The target, a DUF4468 domain-containing protein from Gammaproteobacteria: MHKLVGALLLVSLIMACSTSTEFGSQFGDTEKLQAAEALIDAFYSFDAKELESKLATASSSISSLVYYQGWAEGGNYKIVERKPCQFSESNVVRCPITVEDDPMLALGIDFNVTDTFEISFRDDKIASVKTSSNDMQIYYDARDWVMKEMPDLIAQPCQGFFDGGPTPGACAKAMAEGYARFSAAVNK

The starting binder, a nanobody: EVQLLESGGGEVQPGGSLRLSCAASGSAFSSYWMSWYRQAPGKQREWVSTINTSGRTAYAESVKGRFTISRDNAKNTLYLQMSSLRAEDTAVYYCARFEVVEGRYVIFIIYWGQGTLVTVKP

Here is the predicted structure of the unmutated complex.
Amino acid sequence: MHKLVGALLLVSLIMACSTSTEFGSQFGDTEKLQAAEALIDAFYSFDAKELESKLATASSSISSLVYYQGWAEGGNYKIVERKPCQFSESNVVRCPITVEDDPMLALGIDFNVTDTFEISFRDDKIASVKTSSNDMQIYYDARDWVMKEMPDLIAQPCQGFFDGGPTPGACAKAMAEGYARFSAAVNK
Amino acid sequence: EVQLLESGGGEVQPGGSLRLSCAASGSAFSSYWMSWYRQAPGKQREWVSTINTSGRTAYAESVKGRFTISRDNAKNTLYLQMSSLRAEDTAVYYCARFEVVEGRYVIFIIYWGQGTLVTVKP
Repeated sequence: MHKLVGALLLVSLIMACSTSTEFGSQFGDTEKLQAAEALIDAFYSFDAKELESKLATASSSISSLVYYQGWAEGGNYKIVERKPCQFSESNVVRCPITVEDDPMLALGIDFNVTDTFEISFRDDKIASVKTSSNDMQIYYDARDWVMKEMPDLIAQPCQGFFDGGPTPGACAKAMAEGYARFSAAVNK
Repeated sequence: EVQLLESGGGEVQPGGSLRLSCAASGSAFSSYWMSWYRQAPGKQREWVSTINTSGRTAYAESVKGRFTISRDNAKNTLYLQMSSLRAEDTAVYYCARFEVVEGRYVIFIIYWGQGTLVTVKP
């Protein structure tokens, strides 16, 4: 009787500890997905301090993501579709966000890019963040053309951000103008 | 690690000429945009000129027609030929390398030289 009661108490303690460990493990995976969704929310808030706060454990990613956030703000990114973040590996979460943006609109193409955030975790914390896109080749052709043909359009607005120069938003606006010029040049 | 070493600064009379050089360390010099900046005492650093990877150039209005930027990719060297120098050109001149990160957005990471002083005597 005492061994069975002790086994029931151990099962309850194991259930509570297993529930706490399983809740911690399942909550850890749920917490990773929630942290990833919160990072996406912070990015599209266009508040650099909010974004930095979500990257406290990923200091190596702060500068590039804060820059891209400013680019996205100046490029008038509008979310047209947001799919839930999902694990692609045990510690890697992918968050696909489809956006309308001024550089792509300037090309005159009926295409909304899917920008994917790849969020890597270490010790249940965000360790790094990378971005990738499914851009059409013409997007990169336009970028390369503007970089080659129009340094006077972008040399100043796309420089010196980290040294107190123009913001990445000014760069995104200048590049969108360049893309419009590319589109006009190739359609003539 | 990138190192940029400017040289060719000095004192010159108004209307004179100087040629600045910037020796760049590291591989792939030809893959980078290169620029000159300058900073006069008590002023913010200002852009002077840029040359891109295809050799196209851009100039600040204040130097257009007087300064010529060029590059020698075989020697990993950037140049600034300055002519018709004026007192307002007195500044520390900085070489800058722009690194463009691949992706859907353009980001320039800037690496600075130590600078070379140009003084145009009254």

The site was largely helical. The binder's CDR1 and CDR2 loops lay along target residues M147 to A155, its framework met target Q159, and CDR3 reached across to the target's aromatic Y67, Y68 and W71 and acidic D101 and D135. Numbering is sequential along each chain and follows no antibody scheme. All structures and binding outcomes here were predicted by a model, and none was measured. Each design was built on the best one so far, the incumbent, and compared with it.

With N52S, predicted binding rose above that of the start. In CDR2, asparagine had hydrogen-bonded to the backbone of target M147 and K148. Serine kept the K148 bond and nestled against K148 and P151, while binder W33 picked up a bond to the M147 backbone. The shorter side chain may have let its neighbours settle closer. This design became the incumbent.

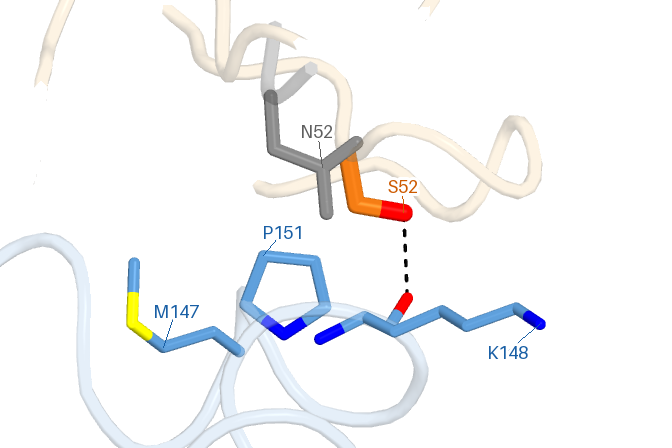
N52S beside target M147, K148 and P151, with the old side chain gray, the new one orange and target residues blue. Only one of the repeated predictions is pictured each time, with dashes for its possible hydrogen bonds; the discussion ignores those that don't recur across predictions.

S52F, according to the model, probably lowered affinity sharply. Serine had fitted against target K148 and P151, but with phenylalanine the binder could not be placed reliably. A large ring plausibly had no room so near the target backbone.

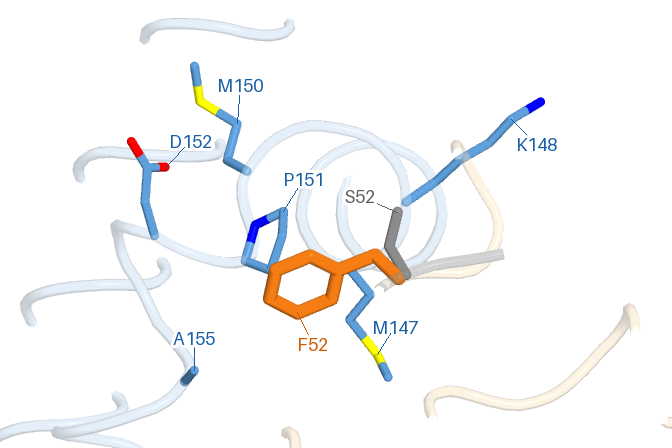
S52F laid onto the earlier design's pose, near target M147, K148, P151 and D152.

For Y105M+F108M, the computed result was much weaker binding. Both CDR3 methionines kept the old partners: target Y67, Y68 and W71 for position 105, and M147 and C158 for 108. Binder V100, however, lost touch with target M147. Flexible chains may have filled these surfaces less well than flat rings, though neither edit could be blamed alone.

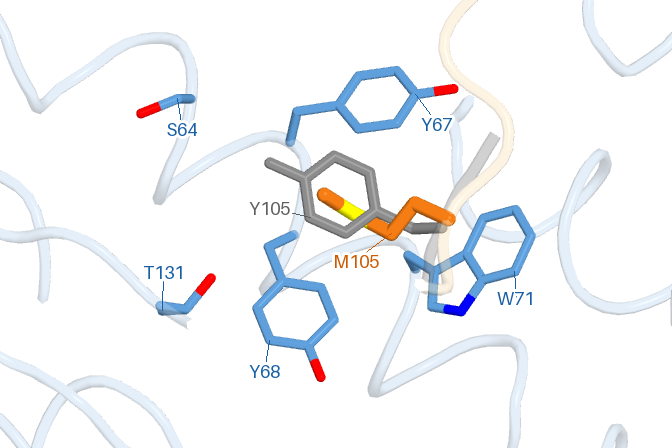
Y105M among target Y67, Y68 and W71.

After I107K, modelled binding moved upward. This CDR3 isoleucine had rested against target Y67 and F161 in the incumbent, and lysine kept only Y67, so the contacts did not explain the gain. The edit was carried forward alongside N52S.

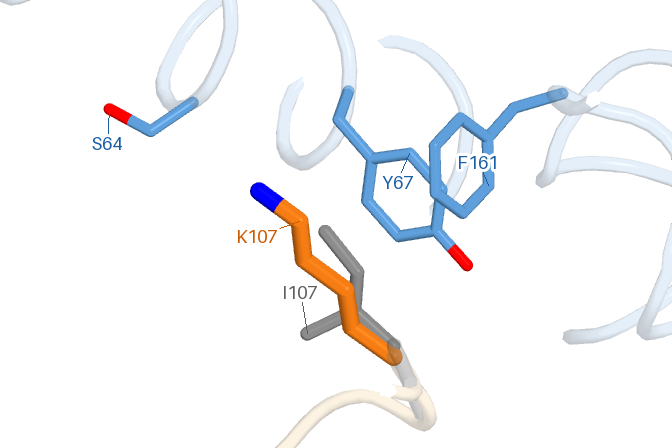
I107K near target S64, Y67 and F161.

S52N probably reduced affinity, in the model's estimate. The restored asparagine bonded to the backbone of target M147 again, and binder W33 lost its own bond there. This mirrored the first design, supporting the idea that serine helped by giving W33 access to that backbone. Serine stayed.

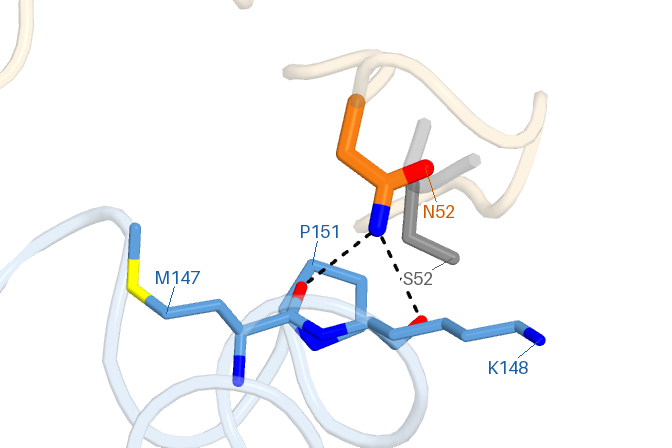
S52N beside target M147, K148 and P151.

A58L+R104I was computed to bind far more weakly. In the incumbent, CDR2's A58 sat against target P151 and D152. CDR3's R104 formed salt bridges with target D101 and D135, hydrogen-bonded to Y77, and lay against Y68, V113 and Y139. The variant gave no trustworthy arrangement to inspect, so crowding at 58, the lost charge at 104, or both could have been responsible.

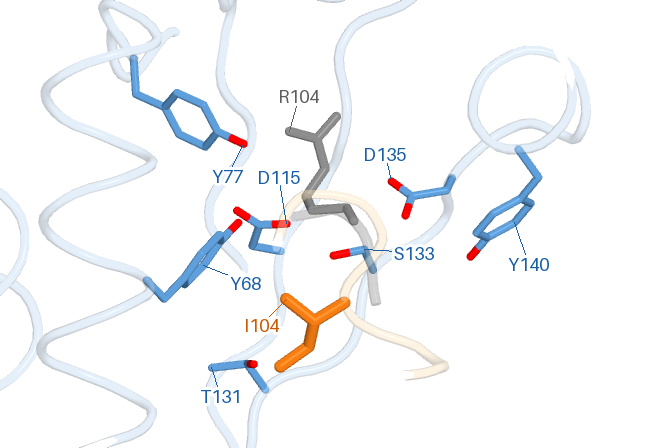
R104I among target Y68, Y77, D115 and D135.

With G103V, predicted binding moved neither up nor down. The CDR3 glycine's backbone had hydrogen-bonded to target R143, whereas valine only grazed Y140 and R143. That bond appeared dispensable, but valine offered no net benefit, and the incumbent stood.

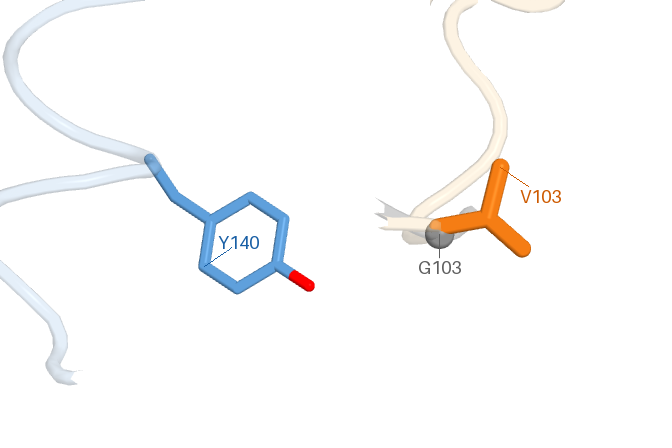
G103V near target Y140.

S54G, per the model, probably left affinity about where it was. This CDR2 serine had leaned on target K148 and bonded to its backbone, while glycine hardly reached it. A hydrogen bond can add little when water would serve as well, which may have been the case here.

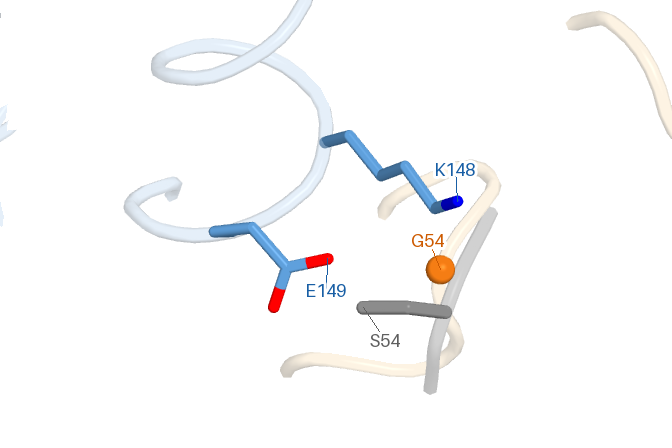
S54G beside target K148 and E149.

The computation for S54T gave essentially unaltered binding. Threonine retained a hydroxyl, the bond to the target K148 backbone and the packing against that residue. Its extra methyl group found no new partner, and the incumbent kept serine.

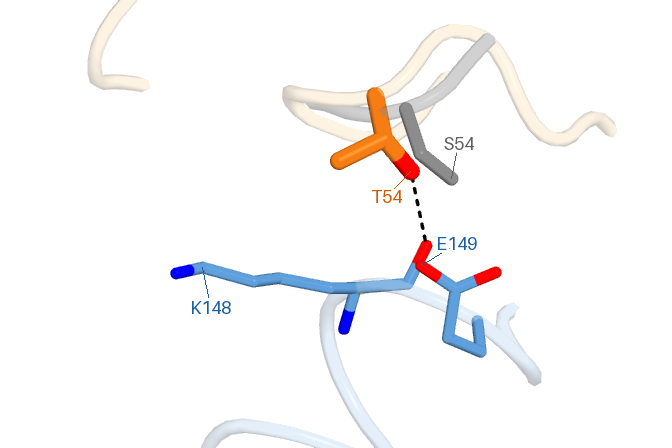
S54T beside target K148 and E149.

After S52L+R104M, predicted binding fell steeply. The model found no dependable placement for the binder, leaving only the old contacts to reason from. Leucine added bulk where serine had bonded to target K148, and methionine, though long like arginine, had no charge to offer target D101 and D135. Either change might have sufficed.

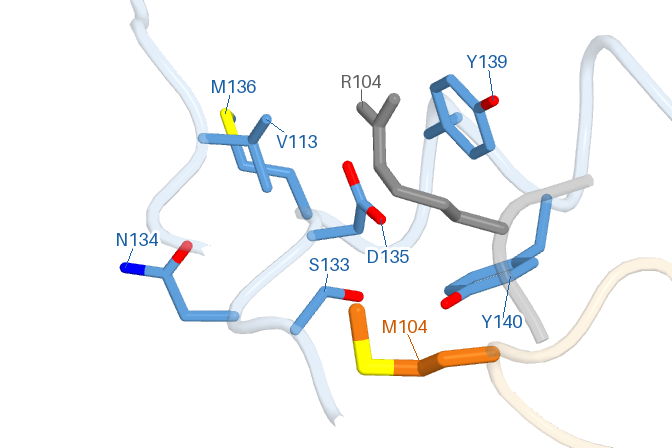
R104M laid onto the earlier design's pose, near target V113, D135 and Y139.

Y105R probably cost affinity, by the model's reckoning. Arginine touched target Y67, Y68 and W71, just as tyrosine had, so the list of partners did not account for the loss. An aromatic ring may simply have fitted this aromatic cluster better than a flexible, charged chain, a reading consistent with the earlier methionine design.

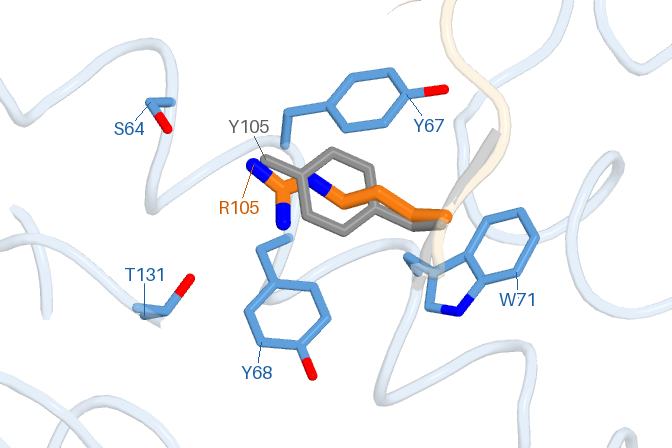
Y105R among target Y67, Y68 and W71.

For R104Y+F108I, computed binding was much weaker. No reliable complex emerged. Tyrosine could not reproduce arginine's salt bridges to target D101 and D135, and isoleucine offered less surface than the ring that had covered target M147 and C158. Both were plausible costs, but their shares could not be separated.

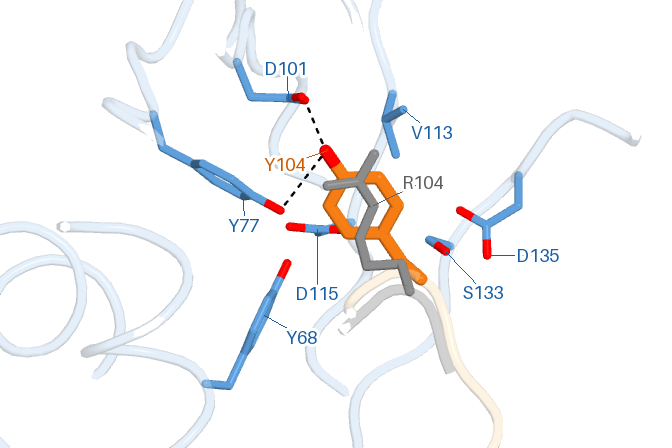
R104Y among target Y68, Y77, D101 and D135.

With S54A+R104V, modelled binding moved downward. Alanine still touched target K148 but lost the hydrogen bond. Valine kept a bond from its own backbone to target Y139 and met S133, while giving up the salt bridges and the Y77 bond. Since position 54 had tolerated even glycine, losing the arginine was the likelier cause.

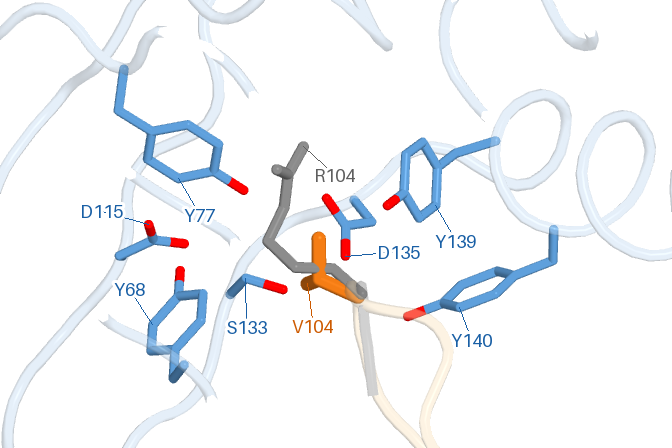
R104V near target Y77, S133, D135 and Y139.

V100L+K107N, the model suggested, probably boosted affinity. In CDR3, leucine lay against target R143 and M147, as valine had in the incumbent, and asparagine took over lysine's contact with target Y67. The larger leucine might have filled its space better, but the partners were unchanged and neither edit was tested alone. Both entered the new incumbent.

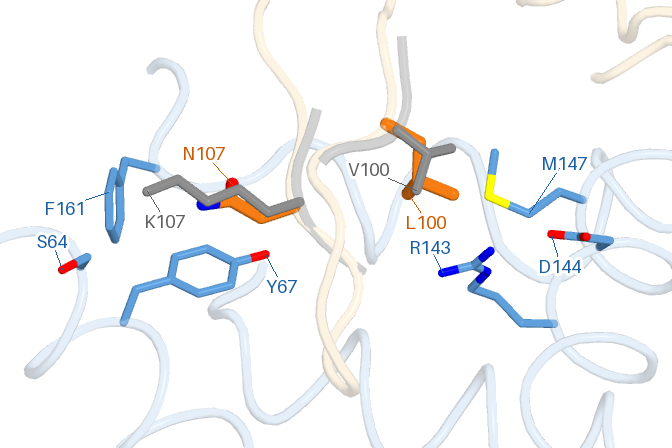
V100L+K107N with target Y67, R143, M147 and F161.

R104N+N107E came out of the computation binding far more weakly. Neither new residue held a lasting contact with the target, so arginine's whole network was gone, along with position 107's contact with target Y67. Binder V106 also parted from target C158. Removing a positive charge while adding a negative one may have suited this partly acidic site poorly.

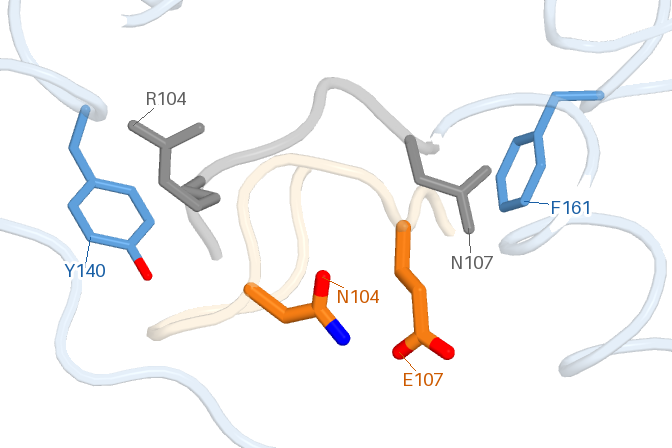
R104N+N107E, with the old binder laid onto the new pose, near target Y140 and F161.

After S54A+F98W, predicted binding held roughly level. Alanine again gave up the bond to target K148. In CDR3, F98 had no persistent target contact in the incumbent, whereas tryptophan reached target A155, C158 and Q159. The added contacts brought no net gain in this pairing, and neither edit was kept.

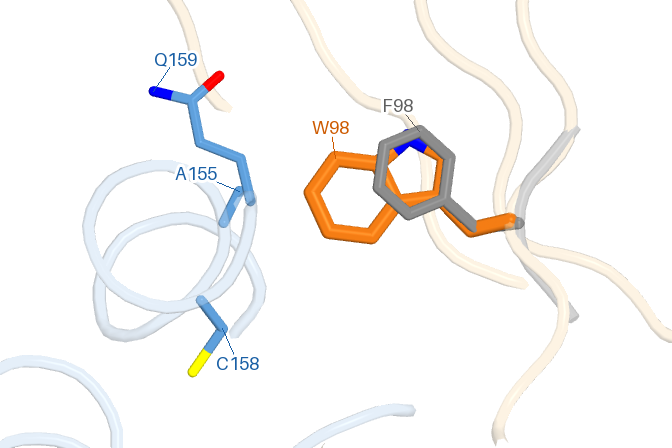
F98W beside target A155, C158 and Q159.

The best design overall therefore carried N52S+V100L+I107N relative to the start, and was predicted to bind far better, with a confidently modelled interface.

Its sequence: EVQLLESGGGEVQPGGSLRLSCAASGSAFSSYWMSWYRQAPGKQREWVSTISTSGRTAYAESVKGRFTISRDNAKNTLYLQMSSLRAEDTAVYYCARFELVEGRYVNFIIYWGQGTLVTVKP

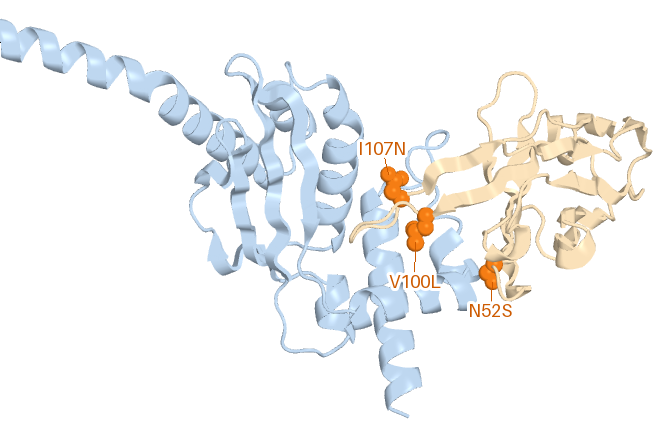
The whole final complex, with the target pale blue, the binder pale orange and side chains that differ from the start as orange spheres.

Taken together, the predictions favored a binder with arginine at 104, whose length and charge suited target D101, D135 and Y77. Every design that replaced it fared worse, although each also carried another edit. They favored tyrosine at 105 against the target's aromatic cluster and, less certainly, phenylalanine at 108 against target M147 and C158. At 52 they preferred a small serine beside the target backbone. Binder W33, Y37, W47, R56 and V106 also formed part of the interface but were never varied.

Leucine at 100 and asparagine at 107 were favored as a pair, and lysine had outdone isoleucine at 107, suggesting that this position did not need a hydrophobic residue. Positions 54, 98 and 103 tolerated the changes tried. The predictions argued against bulk at 52, removing the charge at 104 and giving up the rings at 105 and 108, while leucine at 58 and glutamate at 107 remained suspect, each having appeared only alongside the loss of R104.